Q: An arginine in one loop of the target, a DUF2283 domain-containing protein from Nonomuraea, meets the framework of a nanobody binder. Here are the sequences.

Target: MSFPRTAGCPSWCAEPHQEPGRPHFANLDLVEHLDDSDCLVEVNVQQFDGRGVVLVLFTDRDGEISRVEMSQEAAGVVGYILREFDRRGAKEFGHLLFEAAQLLEVTQ

Starting nanobody: QVQLVESGGGLVQAGGSLRLSCAASGFTISGYLPAWYRQAPGKEREWVAAIGNLGGSTKYADSVKGRFTISRDNAKNTVYLQMNSLKPEDTAVYYCYVRSYDGYWGQGTQVTVSA

Here is the predicted structure of the unmutated complex.
């Protein structure tokens, strides 16, 4: 019942939209960080006012967040390239980026 | 109203076990990344465990690997932290956290591990 109140809310959106002006948002999954076991890496999708971005968030041990925003197109291309590698971390990251881009494309 | 409520904390002897629960209301946790953080007296808050949206990906701080298990029950809108082989160093207030656009924090539950 916290589902969209408007016809435009994407099916992937987890945002309850109890207040106006909040973007559509969902976490897709965690990504393994190859070099830092104490860093959380996650891939999210966000869409505001019809404009979608893919967010890669890095959370360090102290809870400080760094974020990289990628356009739908960039995430799709980079994700496609990375998922062709036979390296566990890169392949999984590539799949998540590609899935994120696909979600944003379908919800236009 | 978005709310996270932790429970299950308490006093336990070293080597014992506790299970923390975090019940979410006002939103569905299935589209978010739940995590547990802890803060010991006089120290910075640190993350402890996180679980991915699909429930198959988990990540733990090195200090708790092999002893703690994070899980989620999307039907109950709840996240758990099973803590085994507890040590006095695990004494802290444990917080549930769910990342959204701004993030949501619970109120915390005290865990005290006596020698």
């Amino acid at each position: 019942m916290s589902f969209p109140r408007t016809a435009g809310c994407p099916s992937w959106c987890a945002e309850p939209h109890q207040e106006p002006g909040r973007p559509h948002f969902a976490n897709l999954d965690l990504v393994e960080h190859l070099d830092d076991s104490d860093c959380l890496v996650e891939v999210n999708v966000q869409q505001f006012d019809g404009r979608g971005v893919v967010l890669v968030l890095f959370t360090d041990r102290d809870g400080e967040i760094s974020r990289v925003e990628m356009s739908q197109e960039a995430a799709g291309v980079v994700g496609y390239i990375l998922r062709e590698f036979d390296r566990r971390g890169a392949k999984e990251f590539g799949h998540l980026l590609f899935e994120a881009a696909q979600l944003l494309e379908v919800t236009q | 109203q978005v709310q996270l409520v932790e429970s299950g904390g308490g006093l336990v002897q070293a080597g014992g076990s506790l299970r923390l629960s975090c019940a979410a209301s006002g939103f569905t946790i299935s589209g978010y990344l739940p995590a547990w953080y802890r803060q010991a007296p006089g120290k910075e808050r640190e993350w402890v465990a996180a679980i991915g949206n699909l429930g198959g990906s988990t990540k733990y701080a090195d200090s708790v690997k092999g002893r703690f298990t994070i899980s989620r029950d999307n039907a109950k809108n709840t996240v758990y932290l099973q803590m085994n082989s507890l040590k006095p160093e695990d004494t802290a207030v444990y917080y549930c956290y769910v990342r959204s656009y701004d993030g949501y924090w619970g109120q915390g539950t005290q865990v005290t591990v006596s020698a």

How do they fit together?

A: All structures and outcomes here are computed predictions, with no assay behind them. Numbering is sequential along each chain. That arginine, target R61, pairs with binder E46 and lies against binder W47. CDR1 and CDR2 hydrogen-bond to target N27, while CDR3 forms salt bridges with target E42 and R22.

Q: What does G52I/K59M do in the binder's CDR2?

A: The modelled interface deteriorates sharply, leaving no reliable pose. Binder G52 originally grazes target D29 and L30, while binder K59 bonds to the backbone of target S37 and touches L40. Isoleucine may not fit where glycine sits, though the mutations are not separated.

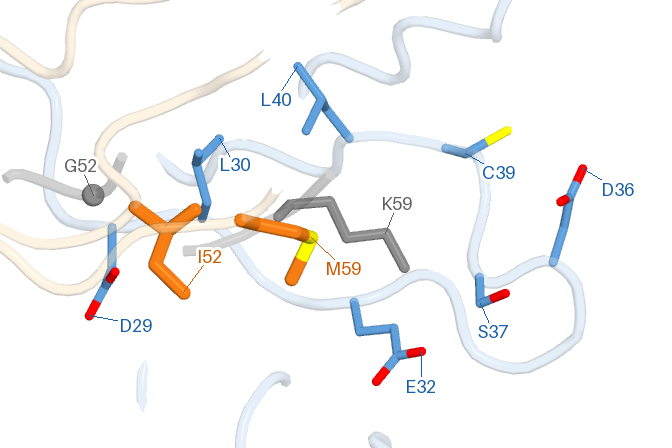
G52I/K59M near target D29, L30, S37 and L40, with old side chains gray, new ones orange and target residues blue. Only one of the repeated predictions is pictured each time, with dashes for its possible hydrogen bonds; the text counts only contacts that most of the models share.

Q: And K59L alone?

A: The modelled interface holds level. Leucine trades lysine's contacts for packing against target L30 and E32. The charge seems dispensable, which casts suspicion on G52I in the previous variant. The starting sequence remains the working design.

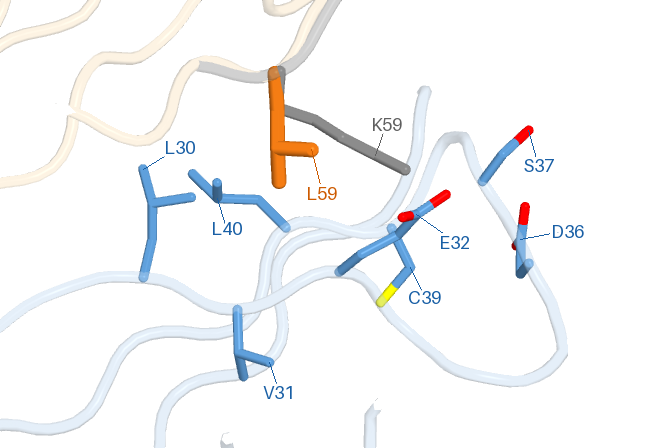
K59L near target L30, E32, S37 and L40.

Q: What about S100F in CDR3?

A: Little changes overall. Serine only brushes target R22 and F25, whereas phenylalanine rests on target P16. The framework loses contacts with target R61, perhaps cancelling that gain.

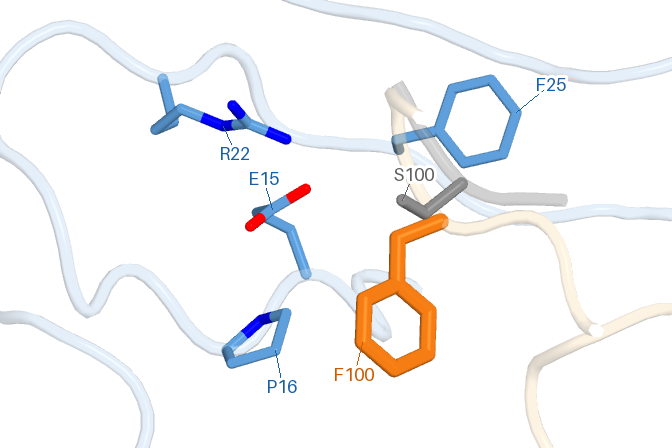
S100F near target P16, R22 and F25.

Q: How does G31R/G52Y fare?

A: The modelled interface deteriorates, and no dependable pose emerges. Beforehand, binder G31 in CDR1 pairs its backbone with target N27. Both variants that enlarge binder G52 lose the pose, suggesting little room there, although each carries another mutation.

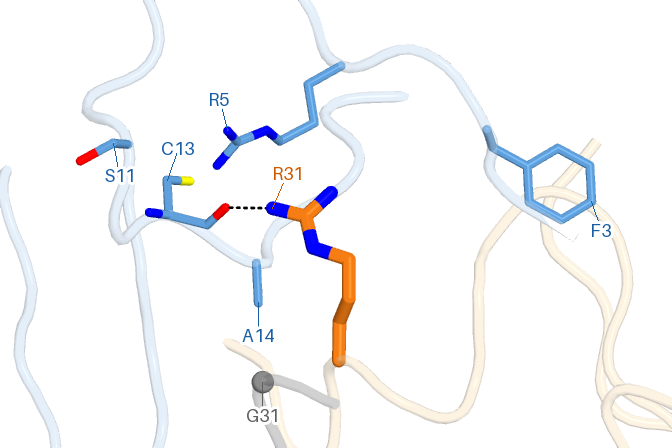
G31R near target F3, R5 and A14.

Q: What happens with Y101L in CDR3?

A: It makes no real difference. Tyrosine lies against target P23 and Q46, and leucine against target P23 and F25, so the aromatic ring appears replaceable.

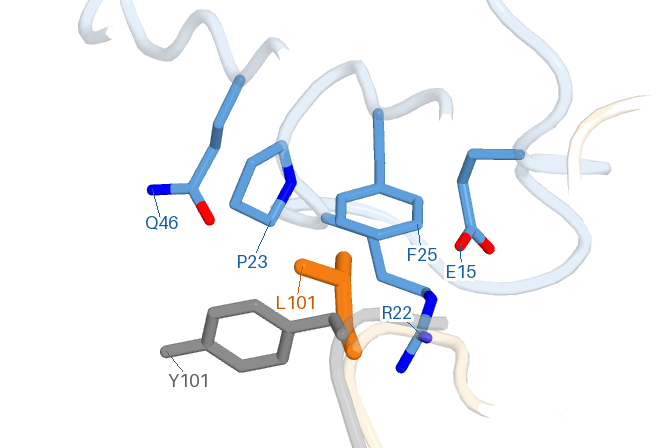
Y101L near target P23, F25 and Q46.

Q: And G31T/Y32K in CDR1?

A: The modelled interface is about as before, so the working design stands. Threonine touches target A14 but gives up glycine's backbone bond to target N27. Lysine keeps tyrosine's hydrogen bond to the backbone of target A14, without the packing.

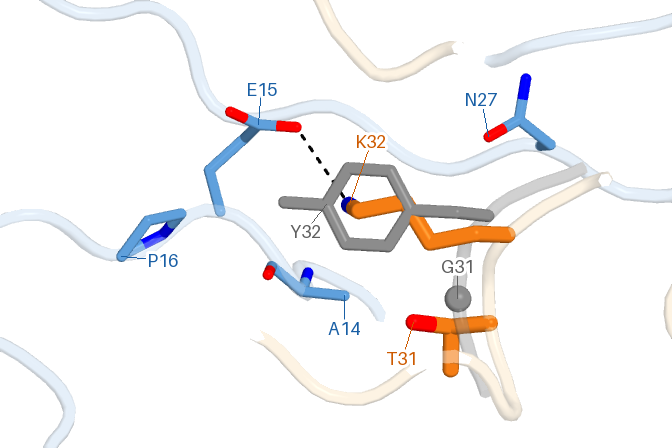
G31T/Y32K near target A14 and N27.

Q: What does Y32D/S57T do?

A: The modelled interface improves, and this becomes the working design. Aspartate loses tyrosine's hold on target A14. In CDR2, however, threonine hydrogen-bonds to target D29 and packs against L30, both of which serine only skims. Its hydroxyl and methyl suit that acidic and hydrophobic pair, a plausible but unisolated source of the gain.

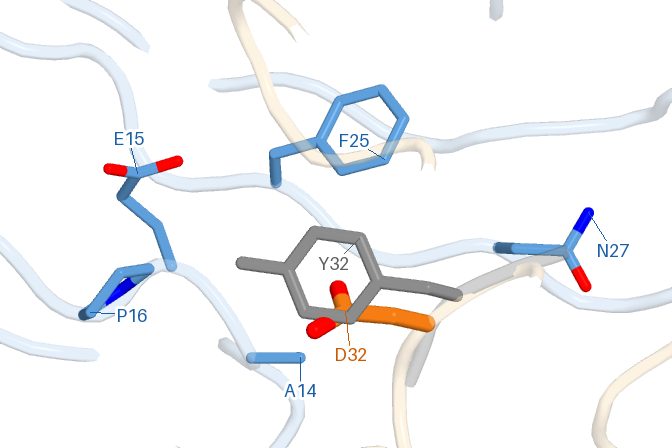
Y32D near target A14, P16 and N27.

Q: How about S100K/Y101F?

A: Here the modelled interface deteriorates, and the variant is dropped. Lysine turns serine's hydrogen bond with target E15 into a salt bridge. Phenylalanine keeps target P23 but loses tyrosine's contacts with E15, F25 and Q46, which may outweigh the new charge pair.

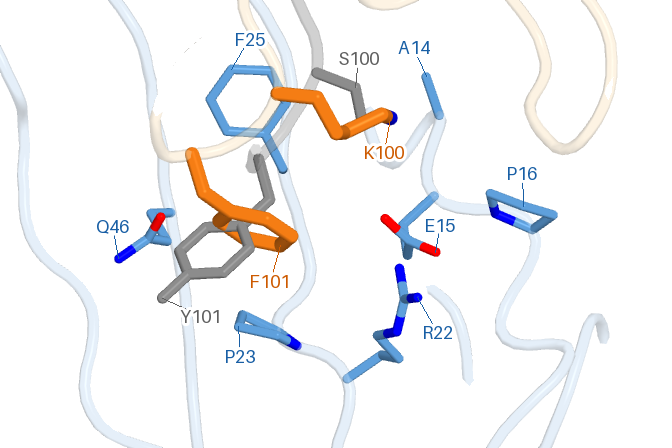
S100K/Y101F near target E15, P23, F25 and Q46.

Q: What comes of D32W/G56F?

A: The modelled interface improves, and both mutations carry forward. Where aspartate hardly reaches the target, tryptophan bonds to the backbone of target A14 and covers A14 and P16, small nonpolar residues suited to a broad ring. Binder G56 grazes target D29, and its replacement finds no lasting partner. The contacts point to tryptophan, without proving it responsible.

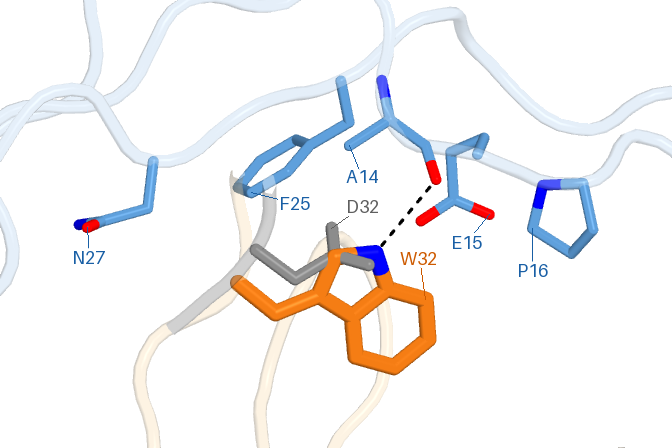
D32W near target A14, E15 and P16.

Q: And G55N in CDR2?

A: This mutation alone improves the modelled interface and joins the working design. Glycine has no stable contact, whereas asparagine's backbone hydrogen-bonds to target D29, as the backbone of binder T57 now does too. The benefit may come from loop shape, since these bonds use main-chain atoms.

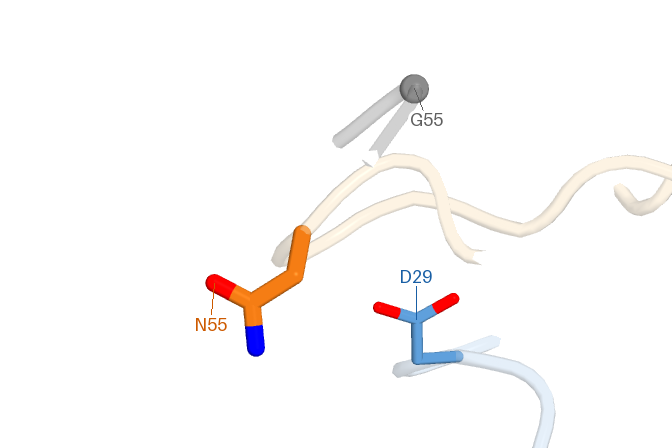
G55N near target D29, with the old binder laid onto the new pose.

Q: What about G31R/T57I?

A: A steep deterioration of the modelled interface follows. Arginine keeps the backbone pairing with target N27 and adds packing on A14 and A26. Isoleucine, lacking a hydroxyl, loses threonine's bonds to target D29 and most of its contact with L30 and E32. That loss looks the likelier cause.

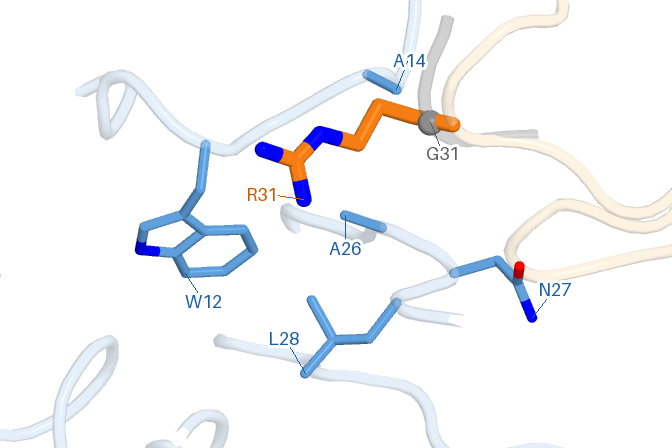
G31R near target A14, A26 and N27.

Q: How does L33T/L54Y turn out?

A: The modelled interface deteriorates badly. In CDR1, threonine swaps leucine's packing on target N27 for a hydrogen bond and still touches L30. In CDR2, tyrosine leans on target L28 but forfeits leucine's backbone pairing with it and the contact with D29. The salt bridge to target R61 also goes. Either mutation could be responsible, and neither is kept.

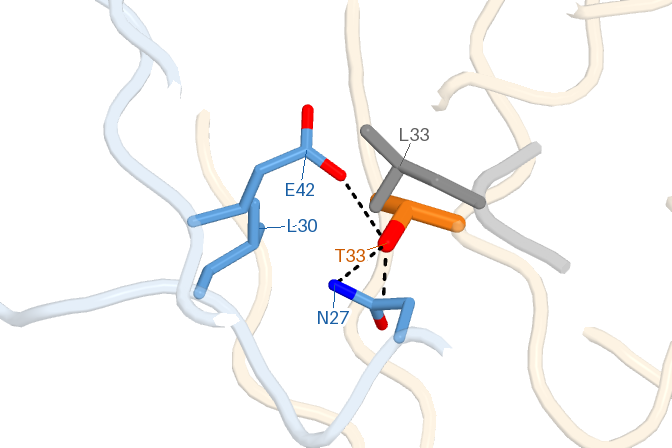
L33T near target N27, L30 and E42.

Q: What does G26P/Y101Q do?

A: It improves the modelled interface, giving a new working design. Glutamine retains tyrosine's packing on target P23 and F25 while hydrogen-bonding to E15, Q46 and the P23 backbone. An amide both donates and accepts hydrogen bonds, which suits these polar partners. Proline, like glycine, only skims target F3, but neighbouring binder F27 gains packing on target P16 and Q18, so both mutations may contribute.

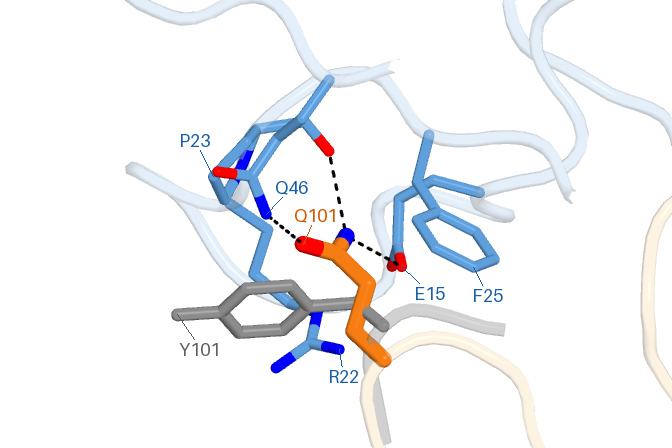
Y101Q near target E15, P23, F25 and Q46.

Q: And P26F/D102W?

A: The modelled interface deteriorates greatly. Phenylalanine in CDR1 makes only glancing contact, as proline does. Tryptophan in CDR3 lies against target R22 and P23 but removes aspartate's salt bridge to R22, suggesting that packing is a poor substitute for the charge.

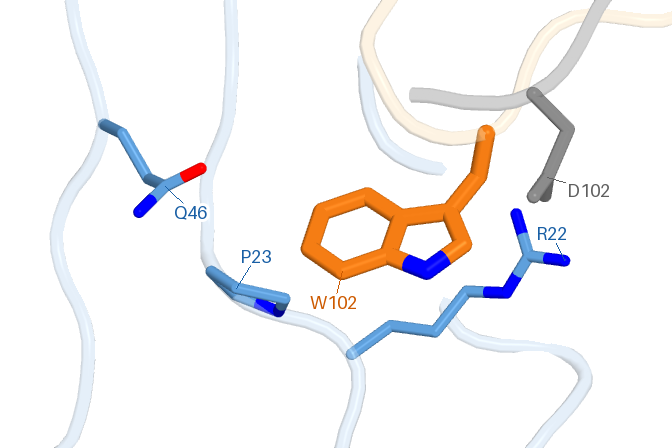
D102W near target R22, P23 and Q46.

Q: What happens with Q101Y/D102P?

A: Again the modelled interface deteriorates by a wide margin. Tyrosine keeps target P23 and F25 but loses glutamine's hydrogen bonds. Proline touches target R22 and bonds to it through the backbone, yet cannot form a salt bridge. Both losses may matter.

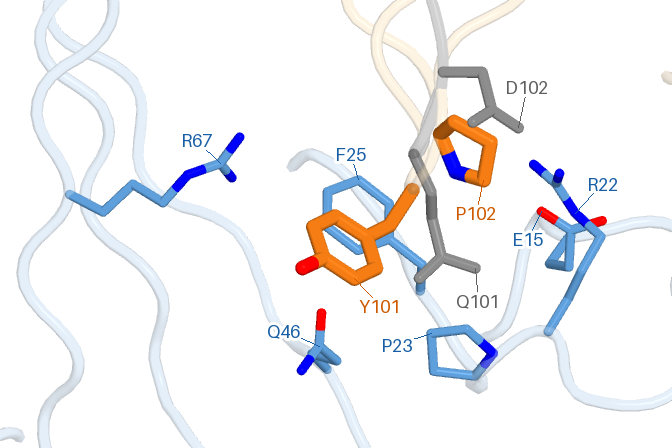
Q101Y/D102P near target E15, R22, P23 and Q46.

Q: How about R99G/S100L in CDR3?

A: The modelled interface deteriorates severely, and the pose moves. Glycine abandons arginine's salt bridge with target E42 and its packing on I65. Leucine adds target L57 to serine's contact with F25. The arginine may be an anchor, though it is never changed alone.

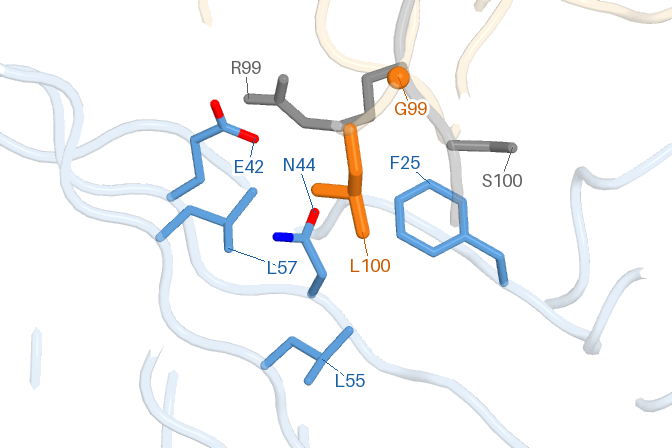
R99G/S100L near target F25, E42 and L57, with the old binder laid onto the new pose.

Q: Which design comes out best overall?

A: The working design carrying G26P/Y32W/G55N/G56F/S57T/Y101Q. Its modelled interface is confidently predicted and much improved over the start.

Final nanobody: QVQLVESGGGLVQAGGSLRLSCAASPFTISGWLPAWYRQAPGKEREWVAAIGNLNFTTKYADSVKGRFTISRDNAKNTVYLQMNSLKPEDTAVYYCYVRSQDGYWGQGTQVTVSA

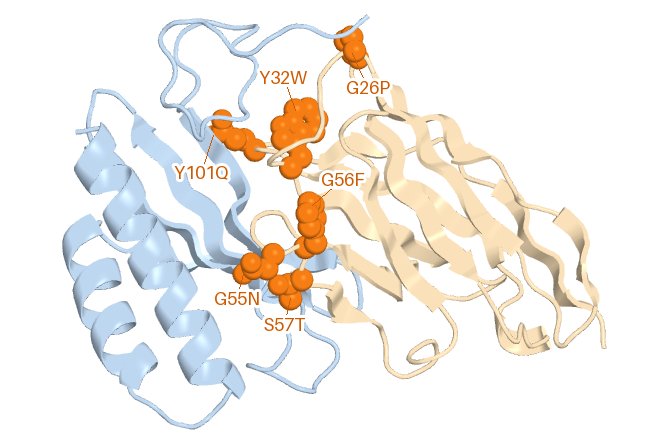
The final complex, with the target pale blue, the binder pale orange and side chains that differ from the start as orange spheres.

Q: What does this target want from a binder?

A: The predictions favor complementary charges in CDR3, with binder R99 facing target E42 and binder D102 facing target R22. Between them, they favor glutamine at binder position 101, reaching target E15, P23 and Q46. In CDR2, the favored arrangement has binder N55 and T57 hydrogen-bonding to target D29, and binder L54 pairing its backbone with target L28. Tryptophan at binder position 32 suits target A14 and P16, while binder L33 covers target N27 and L30. Framework E46 and W47 hold target R61, though neither is mutated.

The predictions argue against bulk at binder position 52, a purely hydrophobic residue at 57, and removing the charges at 99 or 102. Each of those warnings rests on paired mutations, so the blame is inferred.